Engineer: An exposed β-sheet offers backbone hydrogen bonds and a patchwork of greasy and polar side chains, here with charged helix residues alongside. How does a small binder satisfy that mixture? The target is a flagellar basal body-associated FliL family protein from Flavobacteriaceae.

Target sequence: MKKITLLLTLLILLNCKSKNDFEGQFLSVMETTTLDANGNTVEFNIGFTVEFEQTENQDCLVESKDELNSTLIEPMIRNVIRGYVGKLDNEGIETIDKEDVKAEINNQLSEGNISLNAKSFVDCPLKISMFTITRRN

Starting minibinder: GYILRSPKAKMSKEKLKELVEKLKKEYGGLYDYDTAEHGNMIFVDFPDLSDEEQLEMMKKMKAEFIKALKEEGFDVDDDDVIIIPPNN

Predicted structure:
């Protein structure tokens, strides 16, 4: 009994550290609706992964992935999308480079107030590592 | 829409694009994709298909994704590509 419990405890600790070092932390999907420069509705499907930047020999603890996502990351993504799309007509929207959108999202995630708010959920830097966006209409 | 994700095996963005073009030609649908240090992700939407029909298509495309990863030299099996359904 004691030997098995000790072994299981050791295995759990080792597995947790290895997993945090090498994989994205979570994936989410979302929909967003916004308006173009002419007031027309534009709808997107978005998929993304959130990675937590690990440093040497450091675990990355995340207190609430769902709350981090719903209160910070998704609203920030919606805000960035609105900023790009609201300035463009229909033809302009088709010219948006998603790498520019992804880079702006990551820039905002690293900025002051956003970075501080993220620390209430996670104790290491985070970024959007993969980003997909498709228009529905 | 559905996501196919390979969290531990990563082909280059060029090879992923080739796979996506093959899938689009073979199955139709709306696609986007991305890659990062820790894998590949393909988003697929079939707005005119039922959830059951889309899942059946995802299973076929998952097999193609695994095949493509093996052709690139990765040691993968069925568990290394994940089908993620939409949130409802």

Analyst: All structures and outcomes here are computed, so better and worse refer to predicted interfaces, not measured affinities. Initially, the binder's second strand hydrogen-bonds to the target's backbone at Phe131 and Ile133, while its third lies against the sheet.

Engineer: What comes of lysine 8 to phenylalanine with leucine 30 to lysine?

Analyst: The pair comes out ahead in the prediction and becomes the working design. On the second strand, Lys30 hydrogen-bonds to the backbone of target Arg135, where leucine had no steady contact. Loop position 8 merely grazes the target, at Glu23 before and Lys19 after. This design alone cannot apportion the credit.

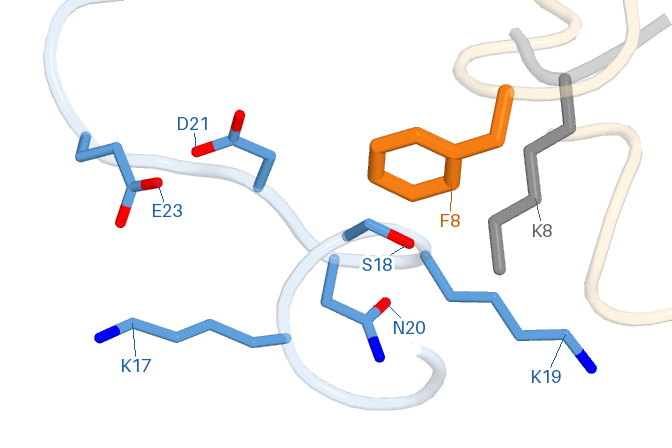
Lysine 8 to phenylalanine near target Lys19 and Glu23, with the old side chain gray, the new orange and target residues blue. Each close-up shows one of several predicted models, with close polar atoms joined by dashes; the text follows the consensus of the predictions, so the two can differ.

Engineer: And tyrosine 33 to alanine, on the second strand?

Analyst: The predicted effect is strongly negative. Tyr33 makes a backbone hydrogen bond to target Lys98; with alanine, no reliable placement emerges. Alanine has the same backbone, so the ring may support the strand's shape.

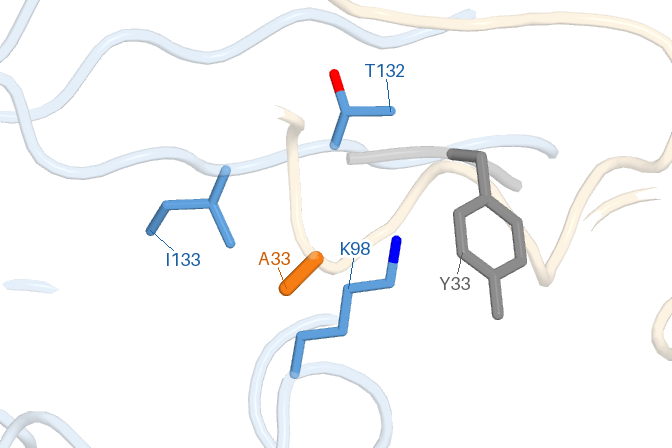
Tyrosine 33 to alanine, overlaid on the earlier pose, near target Lys98 and Ile133.

Engineer: What about histidine 38 to tyrosine?

Analyst: The prediction is level, so histidine stays. This loop residue trades a hydrogen bond to target Glu51 for packing against Phe22, Gln25 and Glu51, apparently an even exchange.

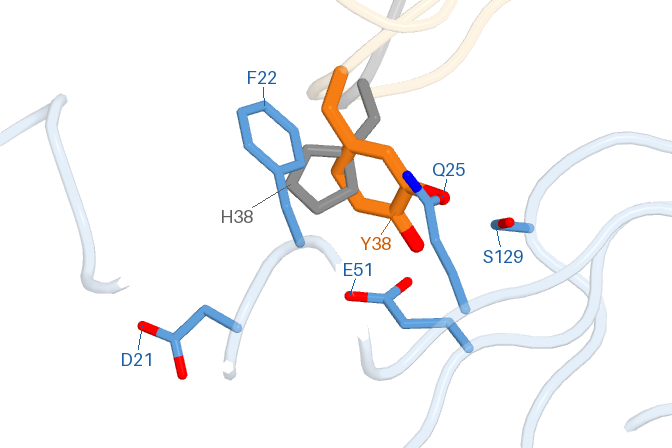
Histidine 38 to tyrosine beside target Phe22, Gln25 and Glu51.

Engineer: Suppose we take phenylalanine 8 to lysine?

Analyst: That reversal comes out behind. Phenylalanine brushes target Lys19, while lysine has no lasting contact. Phe8 therefore contributes and stays, although so faint a contact hardly explains why.

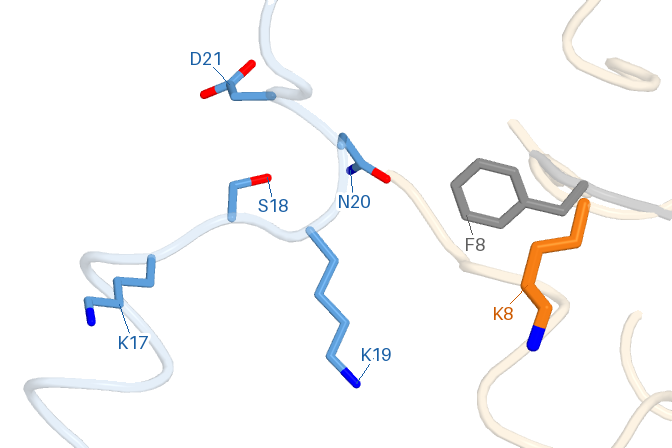
Phenylalanine 8 to lysine near target Lys19 and Asn20.

Engineer: How does arginine 5 to alanine fare?

Analyst: It falls far behind in the prediction. From the first strand, Arg5 hydrogen-bonds to target Gln25, whereas alanine only skims Leu27. Reach and a polar tip probably both matter.

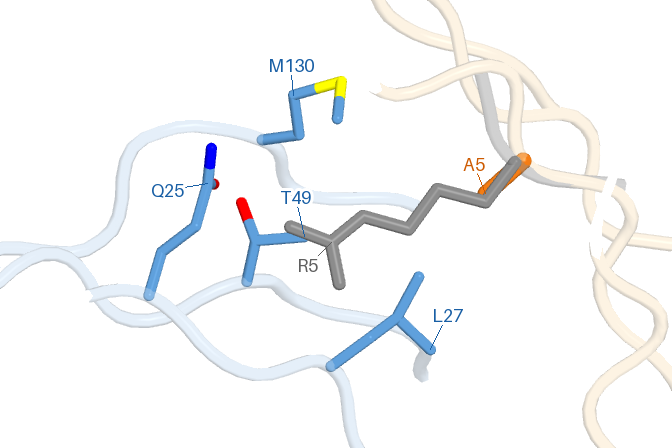
Arginine 5 to alanine beside target Gln25 and Leu27.

Engineer: And phenylalanine 43 to glutamine, on the third strand?

Analyst: The predicted effect is positive, making this the working design. The ring rests on target Asn45, Thr132 and Thr134, all polar. Glutamine still packs against Thr132 but hydrogen-bonds to both threonines and the backbone of Asn45 and Gly47. An amide both donates and accepts hydrogen bonds, which likely suits this patch. Binder Met41 also gains packing on target Phe131, and binder Asp45 a hydrogen bond to Thr134.

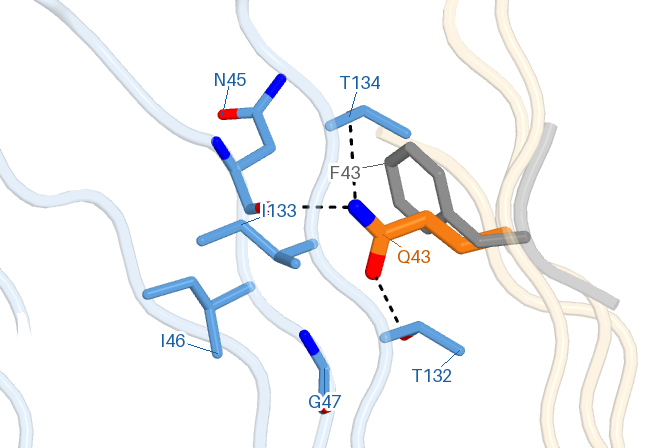
Phenylalanine 43 to glutamine among target Asn45, Gly47, Thr132 and Thr134.

Engineer: What of aspartate 34 to glutamine with histidine 38 to leucine?

Analyst: Together they come out far behind, with no dependable pose. Second-strand Asp34 forms a salt bridge with target Lys102, packs against Met130 and hydrogen-bonds to the Phe131 backbone. His38 by now only brushes target Phe22 and Gln25. Losing the charge is a plausible cause, but either substitution could be responsible.

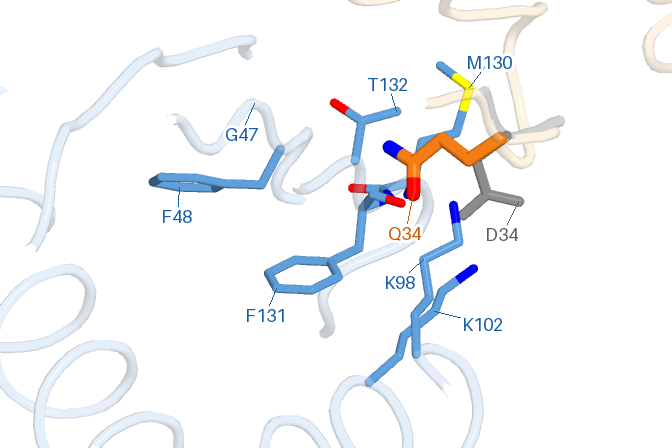
Aspartate 34 to glutamine, overlaid on the earlier pose, near target Lys102, Met130 and Phe131.

Engineer: Take aspartate 75 to glutamate with proline 86 to glycine.

Analyst: The predicted effect is large and negative. Both sit in loops: neither residue at 75 holds a target contact, and glycine loses proline's light touch on target Val29. The pose shifts, and binder Met41 leaves target Phe131. Added flexibility might contribute, but the direct contacts explain little.

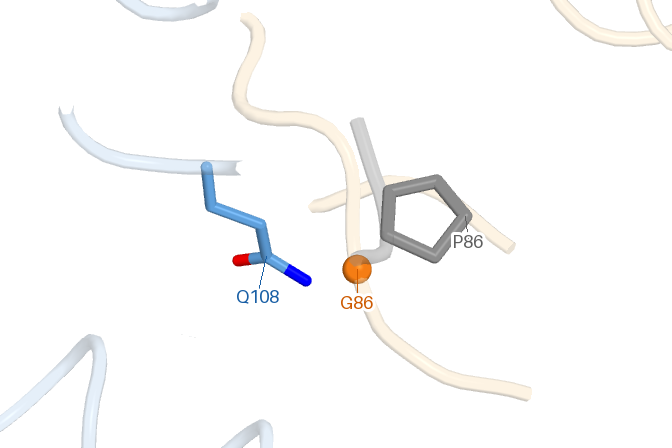
Proline 86 to glycine near target Gln108, with the old binder overlaid on the new pose.

Engineer: What does arginine 5 to tyrosine do?

Analyst: It comes out behind. Arg5 currently lies against target Leu27; tyrosine, in a different pose, only grazes Asn45, Ile46 and Thr134. Taken with alanine, this suggests that bulk cannot replace a long, flexible, charged chain.

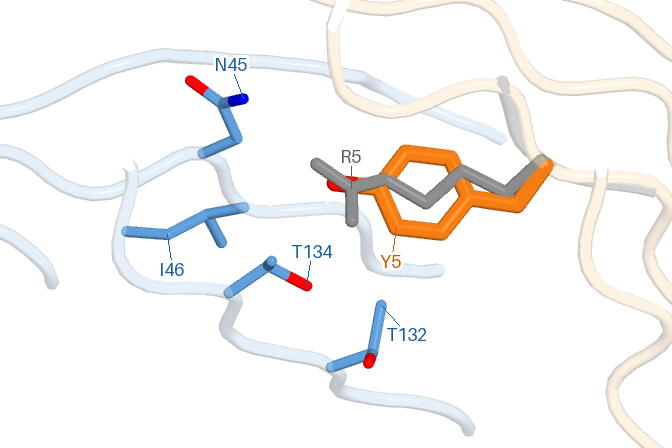
Arginine 5 to tyrosine near target Asn45, Ile46 and Thr134, with the old binder overlaid on the new pose.

Engineer: And aspartate 34 to leucine?

Analyst: The prediction puts it far behind, without a credible placement. Leucine is similar in size but cannot pair with target Lys102. Like the earlier glutamine, it lacks the carboxylate, which seems valuable despite the like charge of target Glu99 nearby.

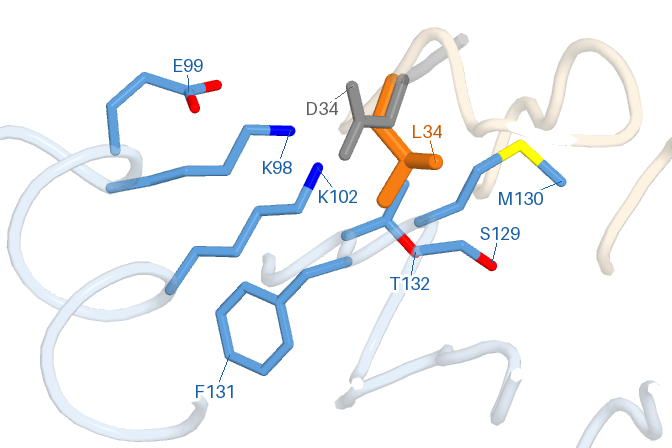
Aspartate 34 to leucine, overlaid on the earlier pose, near target Glu99, Lys102 and Met130.

Engineer: How about glycine 1 to serine?

Analyst: The predicted effect is neutral, and glycine remains. Serine turns a glancing contact with target Asn45 into packing and a hydrogen bond, perhaps worth little at a mobile chain end.

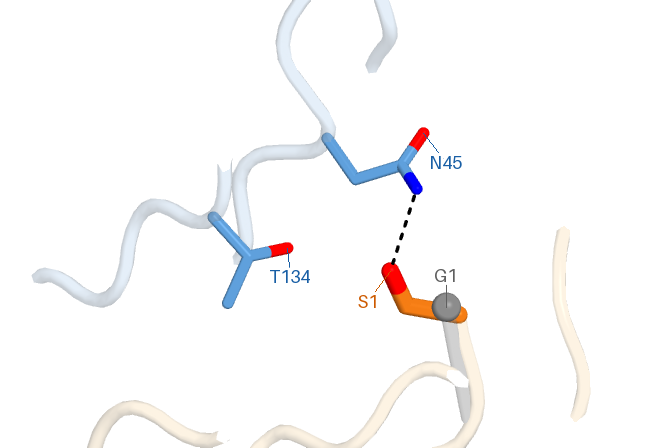
Glycine 1 to serine near target Asn45 and Thr134.

Engineer: Where does histidine 38 to aspartate land?

Analyst: Far behind in the prediction. Histidine's light contacts with target Phe22 and Gln25 give way to an uncertain pose. Since tyrosine is tolerated, a ring may fit here, while an acid might be repelled by target Glu51.

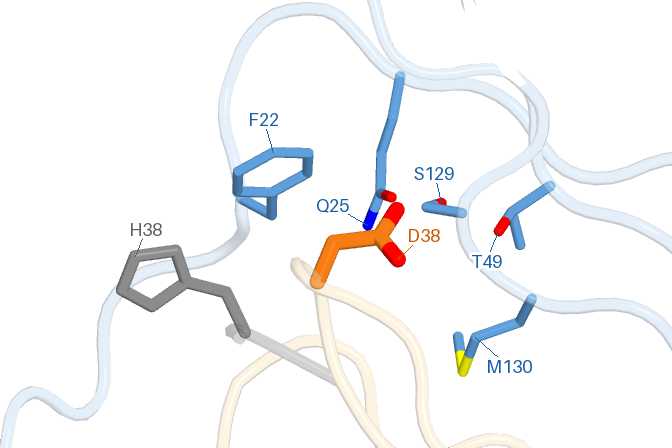
Histidine 38 to aspartate, overlaid on the earlier pose, near target Phe22 and Gln25.

Engineer: What about aspartate 32 to glutamate?

Analyst: The predicted effect is sharply negative, and no trustworthy pose remains. Second-strand Asp32 pairs with target Lys98, packs on Thr132 and hydrogen-bonds to the Ile133 backbone. Glutamate keeps the charge, so its extra carbon presumably spoils that geometry.

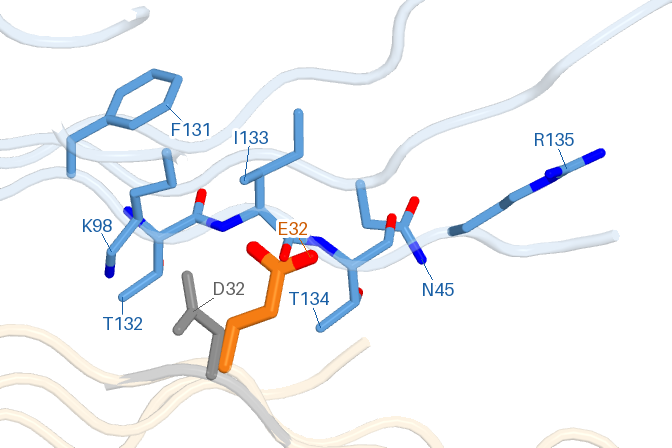
Aspartate 32 to glutamate, overlaid on the earlier pose, near target Lys98, Thr132 and Ile133.

Engineer: And isoleucine 3 to tryptophan with glutamate 72 to phenylalanine?

Analyst: They come out about even and are not kept. First-strand Ile3 packs on target Leu27 and Val29; tryptophan retains Val29, reaches Ile46 and Gly47, and hydrogen-bonds to Thr132. Helical position 72 has no steady contact either way. Binder Gln43 gains target Ile133 but loses its Gly47 bond, and binder Met41 loses Phe131, so gains and losses may cancel.

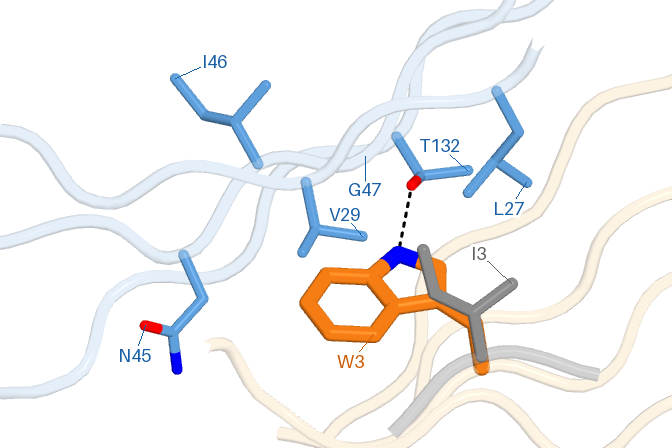
Isoleucine 3 to tryptophan among target Leu27, Val29, Ile46 and Thr132.

Engineer: What happens with asparagine 40 to serine?

Analyst: It comes out ahead in the prediction and is carried into the working design. Both residues only skim target Met130 from the third strand, so contacts do not explain the gain.

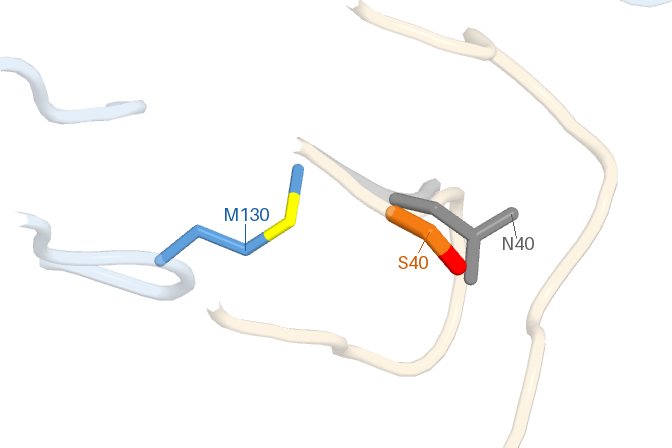
Asparagine 40 to serine near target Met130.

Engineer: And aspartate 32 to valine with glycine 39 to glutamate?

Analyst: That design trails badly in the prediction, with no convincing placement. Valine cannot reproduce aspartate's salt bridge to target Lys98. Glutamate adds bulk and charge where third-strand Gly39 brushes target Met130. Either could be at fault.

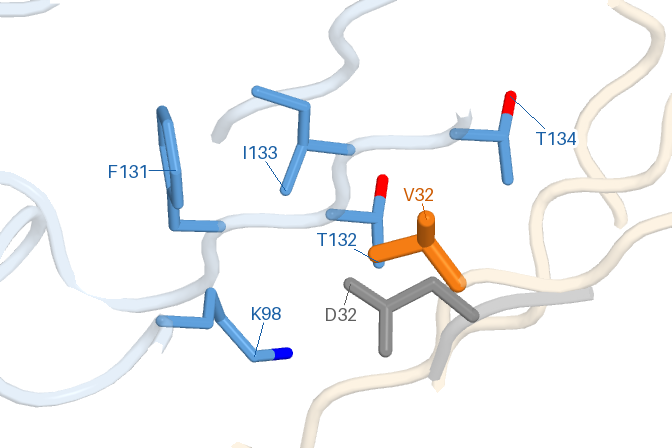
Aspartate 32 to valine, overlaid on the earlier pose, near target Lys98 and Ile133.

Engineer: How about lysine 30 to leucine with tyrosine 33 to methionine?

Analyst: The predicted effect is heavily negative. Leucine packs on target Thr134 in place of lysine's bond to the Arg135 backbone, while methionine preserves the backbone bond to Lys98. The pose moves, with binder Asp32 gaining packing on target Ile133 and binder Gln43 losing Ile46. The lost bond and lost ring are both suspects.

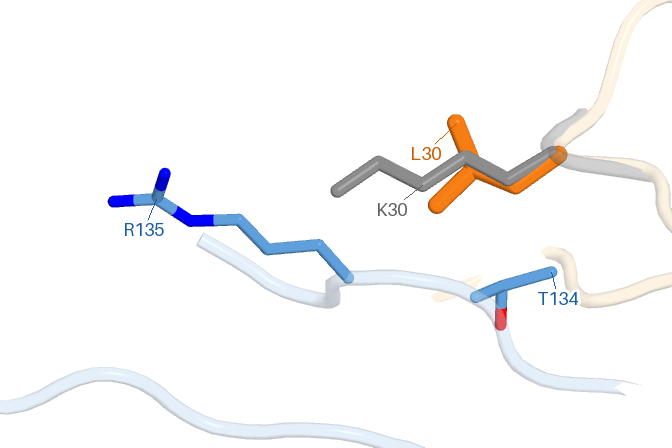
Lysine 30 to leucine near target Thr134 and Arg135, with the old binder overlaid on the new pose.

Engineer: Which design is best overall?

Analyst: The one carrying Phe8, Lys30, Ser40 and Gln43. It comes out far ahead of the start, with a confidently predicted interface.

Its sequence: GYILRSPFAKMSKEKLKELVEKLKKEYGGKYDYDTAEHGSMIQVDFPDLSDEEQLEMMKKMKAEFIKALKEEGFDVDDDDVIIIPPNN

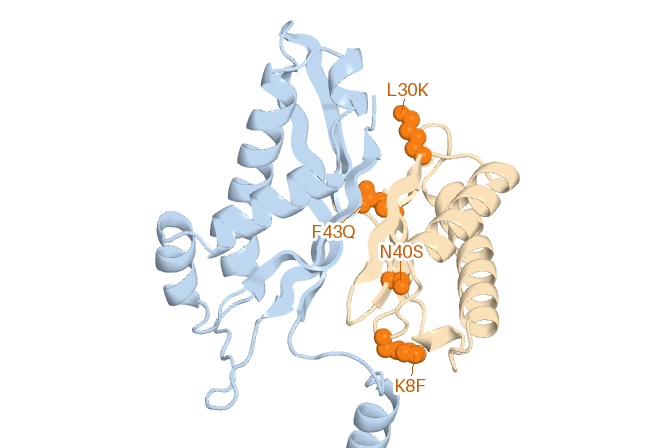
The final complex, target pale blue and binder pale orange, with side chains that differ from the start as orange spheres.

Engineer: So what does this target want from a binder?

Analyst: The predictions favor short acids at binder positions 32 and 34, pairing with target Lys98 and Lys102, with tyrosine between them. They favor an amide at 43 for the target's threonines and exposed backbone, and arginine at 5 for Gln25 and Leu27. Lys30 reaches the target's Arg135 backbone, though its benefit is never isolated. Binder Met41, Ile3 and Ile84 supply hydrophobic packing, and Lys13 pairs with target Glu99. Phe8 and Ser40 help for unclear reasons.

The predictions argue against lengthening Asp32, making position 34 greasy, cutting Tyr33 or Arg5 down to alanine, or placing an acid at 38. Matching the local chemistry appears to count for more than simply adding contacts.